# Shaping an antibody against GldC

The site on gliding motility protein GldC poses a mixed chemical problem: greasy patches lie among acidic, basic and neutral polar side chains. A binder must cover those patches while accommodating the polar groups it takes away from water.

Target sequence: MKTSEINFKVTVDENHLPIKIEWSAPDSGEQSECKSVMISLWDAKENNTLRIDLWTKEMTVDEMKKFFHQNIMTLTDTYVRATNDNTTADAVRTFFAQVGKDIGVLK

Starting antibody Fv: VH: QVQLVQSGAEVKKPGASVKVSCKAFGYTFLNQEMHWVRQAPGQGLEWVGWINFFNGNPNYAQKFQGRVTMTRDTSISTAYMELSRLRSDDTAVYYCAREKEFHPYRLIWGQGTMVTVSS VL: DIQMTQSPSSVSASVGDRVTIACRASESVDFALNWYQQRPGKAPQLLIYAAGNLDSGVPSRFSGSGSGTDFTLTINSLQPEDFATYYCQQLFSDYSTFGGGTKLEIK

Predicted starting complex, target first:
């Protein structure tokens, strides 16, 4: 049995607004800054999704649009990986390809 | 830092089978797929399929349906690709590849395994 | 399956030139498009992942652009070591596919 850590550090200003977010995964050797983090947690006791969603003052609207789009697409990949439900995934991918054009992430 | 190390070169006769292994070294989470890609001499890259490392479910390119079997052993972090009823045009270098932890689409590749099919 | 069409199939250029290689998908692959370099007698190496992100150690003279169906790999100020074959790969669908390759010959 082996335990691994994934860590986030959030620095806030005097008004408690995030100005710096650092993440690390020591066992994989990753350490970096990011402008936003979106975390979804499945609480096994309550069968309920918890969210931790943060972004710094430097995160632009255009960056958030791209981040949103990439989240939907990569979460869809995770859904297929866990469920083998390709039909639903294809529907999501098709719809969000158009959404990506509408919000200006895809050309 | 993850590395993918593949089994050694194989020489097989037509009609035989070959099983190539790909072991992941370093720290990894098992919620990823392992891809298999081949390249015949003088030819381009060809995707063979992938296997879901967590549940063992594979997806195969249509060309290989019925001849390829992909498996994994999670206890030793190893994926396998078996190709049966070998033909001379199956002669190729076979690669495994997987996503780097936390980096979607950023594939790291094994060193390749030469499989030669000859009479 | 999503077909990936590369153009040109070969190109001859001089050291210092700017070279552009195109990859077109038969349907949208969003940003899930990788570029590989393969030098003669060597294994393929990842250059660019997710359309525009340089892999570690890749010289800045390489760049990728595009989204959806049309993608471009650009090499600025071509160097002798860039003599290689270049492949694109889509990772959008559950059945990945490669382009046919573009052979770059240096005069």
């Amino acid at each position: 049995m082996k335990t691994s850590e994934i860590n986030f550090k959030v620095t806030v200003d005097e008004n408690h607004l995030p100005i710096k977010i650092e993440w690390s995964a020591p066992d994989s050797g990753e350490q970096s800054e990011c402008k936003s983090v979106m975390i979804s947690l499945w609480d096994a006791k309550e069968n309920n999704t918890l969210r931790i969603d943060l972004w710094t003052k430097e995160m632009t609207v255009d960056e958030m649009k791209k981040f949103f789009h990439q989240n939907i697409m990569t979460l869809t990949d995770t859904y297929v990986r866990a469920t083998n439900d390709n039909t639903t995934a294809d529907a999501v991918r098709t719809f969000f390809a158009q959404v990506g054009k509408d919000i200006g992430v895809l050309k | 830092q993850v590395q993918l190390v593949q089994s050694g070169a194989e020489v097989k006769k037509p009609g035989a089978s070959v099983k190539v292994s790909c072991k992941a070294f370093g720290y990894t989470f098992l919620n990823q797929e392992m891809h298999w890609v081949r390249q015949a001499p003088g030819q381009g890259l060809e995707w063979v399929g992938w296997i879901n490392f967590f549940n063992g479910n594979p997806n195969y390119a249509q060309k290989f349906q019925g001849r390829v079997t992909m498996t994994r052993d999670t206890s030793i972090s190893t994926a396998y690709m078996e190709l049966s009823r070998l033909r001379s045009d199956d002669t190729a270098v076979y690669y495994c590849a997987r996503e780097k932890e936390f980096h979607p689409y950023r594939l790291i590749w094994g060193q390749g395994t030469m499989v030669t099919v000859s009479s | 399956d999503i077909q990936m069409t590369q153009s040109p199939s070969s190109v001859s250029a001089s050291v210092g030139d700017r070279v552009t290689i195109a990859c077109r998908a038969s349907e949208s692959v969003d940003f899930a498009l990788n570029w590989y370099q393969q030098r003669p007698g060597k294994a393929p190496q990842l250059l660019i992942y997710a359309a525009g992100n340089l892999d570690s150690g890749v010289p800045s003279r390489f760049s990728g652009s595009g989204s959806g169906t049309d993608f471009t790999l650009t090499i600025n100020s071509l160097q002798p070591e860039d003599f290689a074959t270049y492949y694109c790969q889509q990772l959008f669908s559950d059945y990945s596919t490669f382009g046919g390759g573009t052979k770059l010959e240096i005069k």

All structures and outcomes here are computed, not measured. H: and L: mark the antibody's heavy and light chains, each numbered sequentially; target residues have no prefix. Each mutant is made from, and compared with, the baseline, meaning the best design so far.

## 1. L:D30Y

Problem: L:D30 hydrogen-bonds to H69 and rests against H69, M73 and L106. Is tyrosine a gain, a loss or a wash?

Solution: A large predicted loss. No reliable bound structure emerges, so contacts cannot explain it, though the ring may be too bulky.

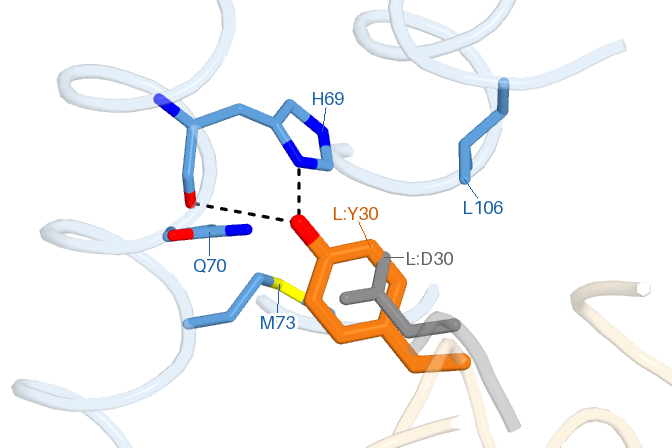
L:D30Y, old side chain gray and new orange, with target H69, M73 and L106 in blue. Dashes in these pictures mark polar contacts in a single prediction; a bond that most other predictions lack is treated as absent in the text.

## 2. H:P58T and L:D94T

Problem: H:P58 has no steady contact; L:D94 forms a salt bridge with R93 but lies near acidic D90. Do two threonines raise or lower affinity?

Solution: They raise predicted affinity, and both join the baseline. H:T58 grazes N84, while L:T94 hydrogen-bonds to N86 and R93. H:N59 now bonds to N84 and N86, and H:W50 meets V80. Relieved repulsion may help, but neither mutation is tested alone.

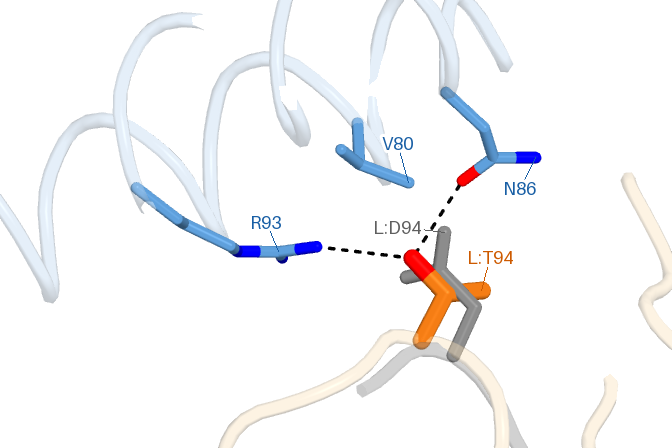
L:D94T with V80, N86 and R93.

## 3. H:N59D and L:T94E

Problem: H:N59 hydrogen-bonds to N84 and N86, and L:T94 to N86 and R93. Is this mutant stronger, weaker or unchanged?

Solution: Weaker, as modelled. H:D59 loses both partners, and L:E94 keeps only N86. Added negative charge probably suits this polar network poorly.

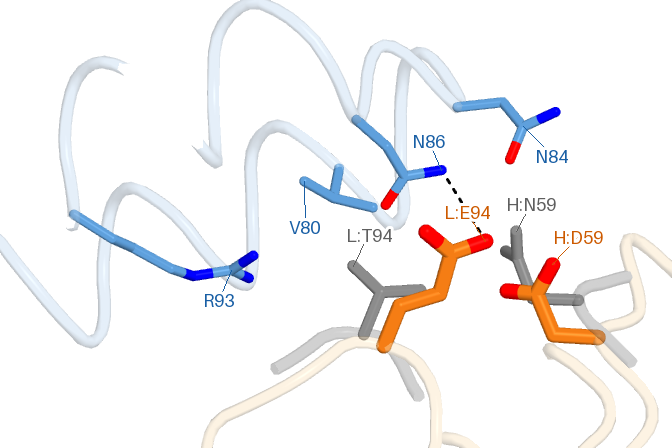
L:T94E and H:N59D with N84, N86 and R93.

## 4. H:N55I and L:D30Y

Problem: H:N55 hydrogen-bonds to the R81 backbone, and L:D30 to H69. Would this pair mature affinity?

Solution: No, predicted affinity erodes sharply, and the complex cannot be placed reliably. Given the first mutant, tyrosine could account for this, leaving isoleucine's effect unknown.

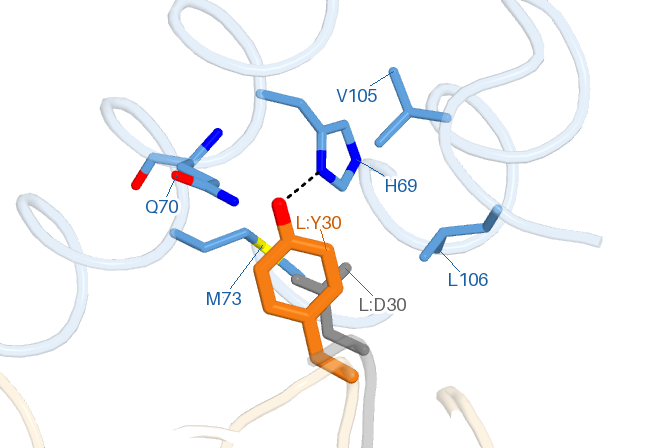
L:D30Y with H69, M73, V105 and L106.

## 5. H:N59H and L:S28R

Problem: H:N59 bridges N84 and N86, while L:S28 brushes A97 and L106. Gain, loss or wash?

Solution: A large computed loss. H:H59 bonds only to N84, and L:R28 approaches the similarly charged K101. The missing bond, the repulsion or both may be responsible.

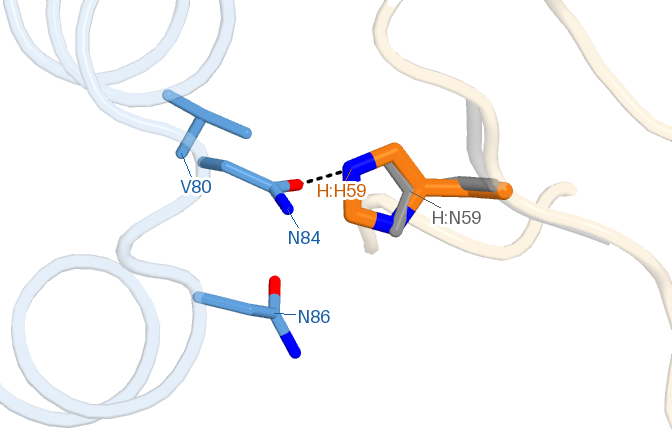
H:N59H with V80, N84 and N86.

## 6. L:T94S and L:Y95R

Problem: L:T94 bonds to N86 and R93, and L:Y95 skims N86. Does this mutant gain or lose affinity?

Solution: Neither; predicted binding is about level, and the baseline stays. L:S94 only grazes N86, L:R95 has no steady partner, and H:N59 loses its hydrogen bonds. The contacts do not explain why this costs so little.

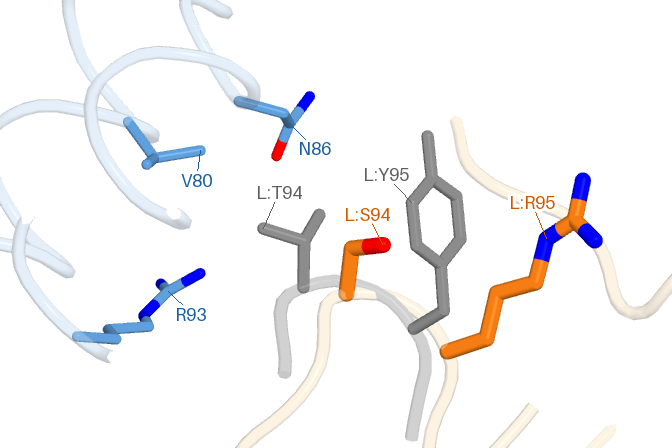
L:T94S and L:Y95R with N86 and R93.

## 7. H:E33A

Problem: H:E33 lies against R81 in a salt bridge. Does alanine make a stronger binder, a weaker one or no difference?

Solution: A stronger predicted binder, which becomes the baseline. H:A33 hardly reaches R81, and H:E99 also loses its bridge to it. However, H:W50 now packs against R81, and H:N55 bonds to the A82 backbone. Tryptophan packing may be worth more here than ion pairs, which must pay for shedding water.

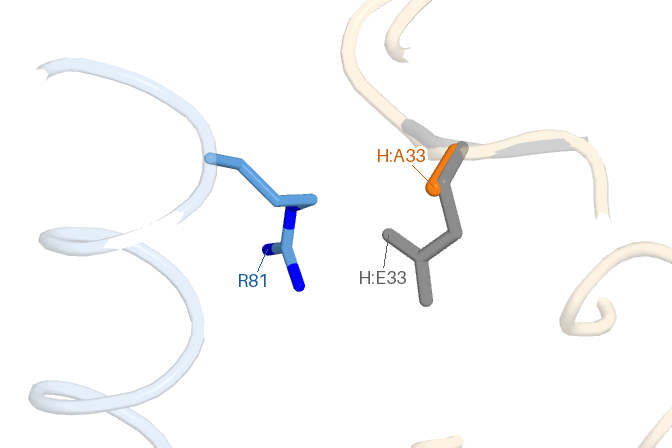
H:E33A with R81.

## 8. H:F29M and H:F102L

Problem: H:F29 contacts S4 and I6; H:F102 covers I6, W23, A25 and E30. Are these mutations affinity-maturing?

Solution: No, computed affinity falls steeply. H:M29 just brushes I6, H:L102 retains only W23, and hydrogen bonds to S28 vanish. This surface probably prefers broad aromatic rings, though each mutation's share is unknown.

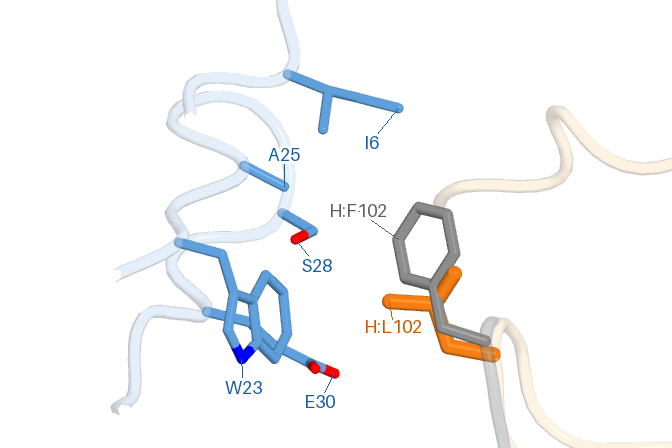
H:F102L with I6, W23, A25 and E30.

## 9. L:D30Q

Problem: L:D30 sits against H69, M73 and L106. Is glutamine a gain, a loss or a wash?

Solution: A predicted loss. L:Q30 keeps those contacts and adds A97 and a bond to the R93 backbone, so contacts alone offer no explanation. The longer side chain may crowd the site.

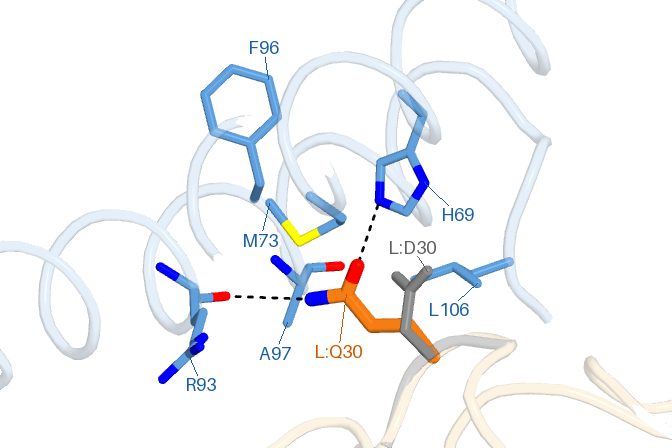
L:D30Q with H69, M73, R93, A97 and L106.

## 10. H:F102L and H:Y105S

Problem: H:F102 covers the patch around W23, and H:Y105 leans on T74. Does affinity rise or fall?

Solution: It is predicted to fall. H:L102 again holds only W23, H:S105 merely skims R81, and hydrogen bonds to S28 and E30 disappear. Reduced aromatic coverage is a plausible cause.

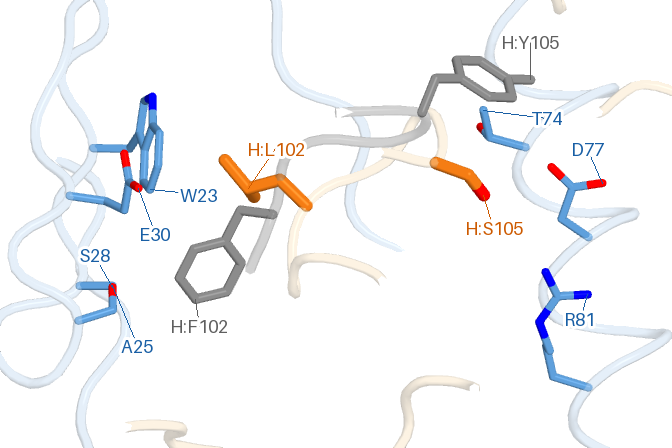
H:F102L and H:Y105S with W23, E30, T74 and R81.

## 11. L:D30A and L:T94S

Problem: L:D30 hydrogen-bonds to H69, and L:T94 to N86 and R93. Stronger, weaker or unchanged?

Solution: Roughly unchanged in the prediction, so neither is kept. L:A30 touches only L106, while L:S94 bonds to N86, D90 and R93. L:F31 trades V105 for H69, Q70 and M73, perhaps compensating for the missing aspartate.

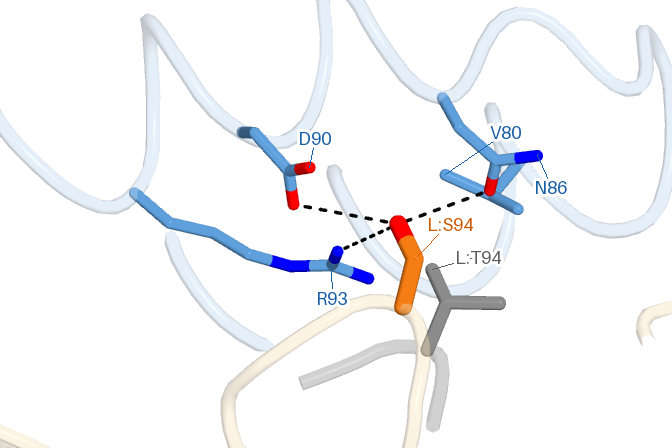
L:T94S with N86, D90 and R93.

## 12. L:D30S and L:G52D

Problem: L:D30 contacts H69, M73 and L106, whereas L:G52 has no steady partner. Does this pair mature affinity?

Solution: Yes, predicted affinity improves, and both enter the baseline. L:S30 keeps the H69 bond and L106 contact, and L:D52 grazes K66. L:F31 gains H69, and L:S67 gains L106. A compact hydrogen-bonding residue, an acid near lysine, or both may help.

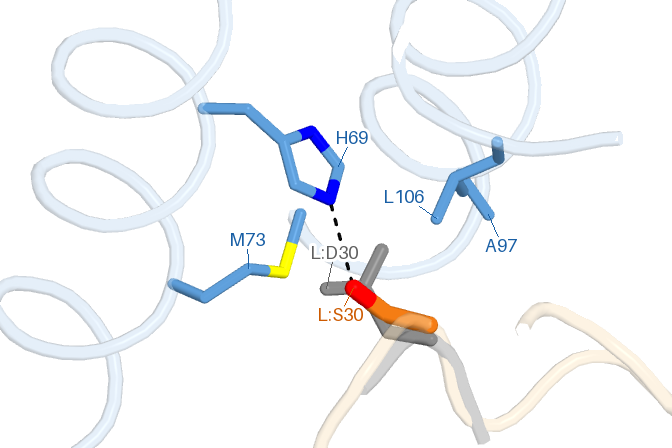
L:D30S with H69, M73 and L106.

## 13. H:A33E

Problem: H:A33 makes only glancing contact with R81. Is restoring glutamate a gain, a loss or a wash?

Solution: A modelled loss. Salt bridges from H:E33 and H:E99 to R81 return, while H:W50 loses its packing there. This mirrors mutant 7 and supports the same interpretation.

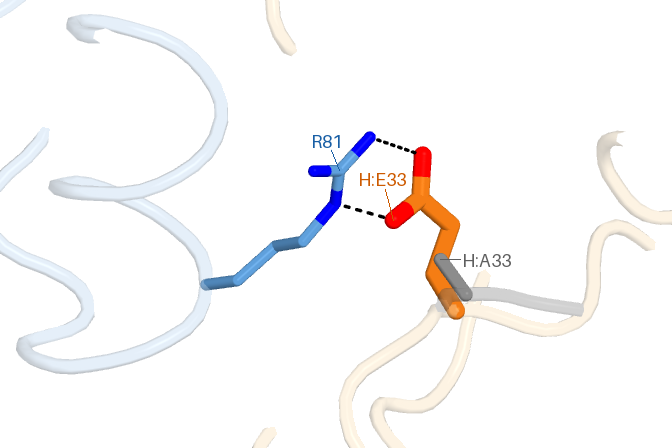
H:A33E with R81.

## 14. H:N31G and L:T94N

Problem: H:N31 brushes R81, and L:T94 bonds to N86 and R93. Is affinity gained or lost?

Solution: Lost, by prediction. The H:G31 backbone bonds to R81, but L:N94 keeps only its R93 hydrogen bond, and H:N59 lets go of N84. The thinner polar network may be responsible, as may glycine's flexibility.

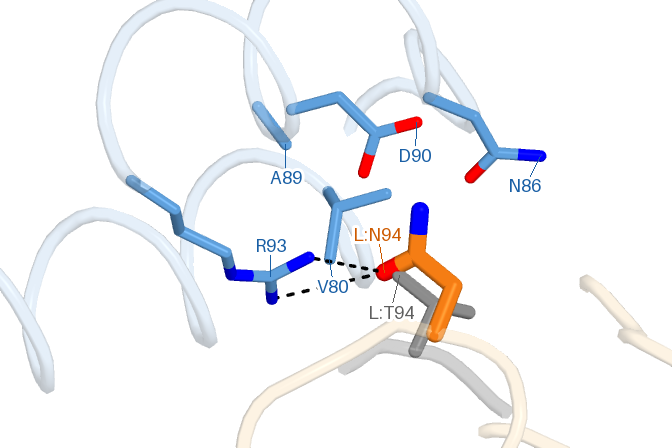
L:T94N with N86, D90 and R93.

## 15. H:F53Y

Problem: H:F53 makes no lasting target contact. Does tyrosine make binding stronger, weaker or no different?

Solution: Predicted binding is about the same, and the baseline stands. H:Y53 also has no steady contact, so its hydroxyl probably adds little.

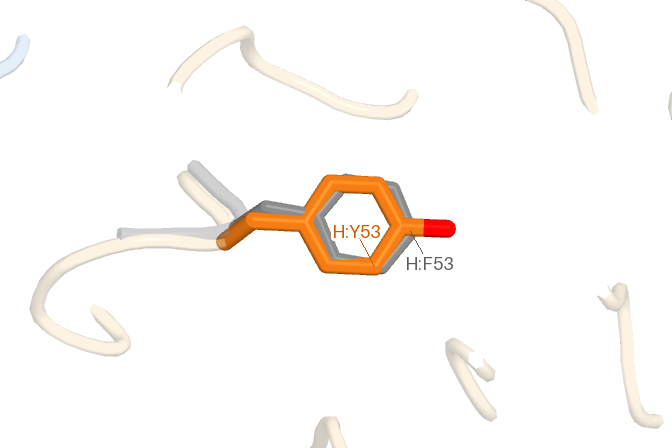
H:F53Y, with no target residue near enough to draw.

## What GldC wants from a binder

The best design carries H:E33A, H:P58T, L:D30S, L:G52D and L:D94T, and is predicted to bind far better than the start.

Final sequence: VH: QVQLVQSGAEVKKPGASVKVSCKAFGYTFLNQAMHWVRQAPGQGLEWVGWINFFNGNTNYAQKFQGRVTMTRDTSISTAYMELSRLRSDDTAVYYCAREKEFHPYRLIWGQGTMVTVSS VL: DIQMTQSPSSVSASVGDRVTIACRASESVSFALNWYQQRPGKAPQLLIYAADNLDSGVPSRFSGSGSGTDFTLTINSLQPEDFATYYCQQLFSTYSTFGGGTKLEIK

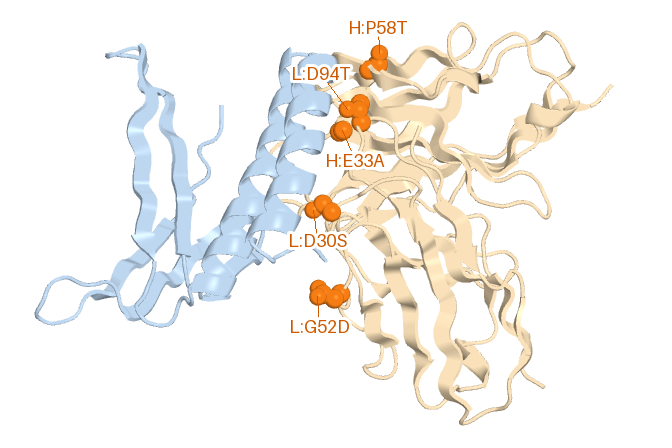
The final complex, with the target pale blue, the binder pale orange and side chains that differ from the start as orange spheres.

The predictions favor aromatic coverage: H:F29 and H:F102 on the patch around I6 and W23, H:Y105 on T74, and H:W50 against V80 and R81. L:F31 and L:F92 also carry the modelled interface, though neither is varied. Around these rings, the predictions favor compact, neutral side chains: alanine at H:33, serine at L:30 bonding to H69, and asparagine at H:59 with threonine at L:94 to engage N84, N86 and R93. Several of these preferences rest on paired mutations, and the one at H:33 is the most cleanly isolated.

The predictions argue against long or bulky residues at L:30, acids at H:59 and L:94, smaller replacements for the contacting rings, and possibly positive charge near K101. They also disfavor glutamate at H:33, where an appealing salt bridge seems to displace better packing.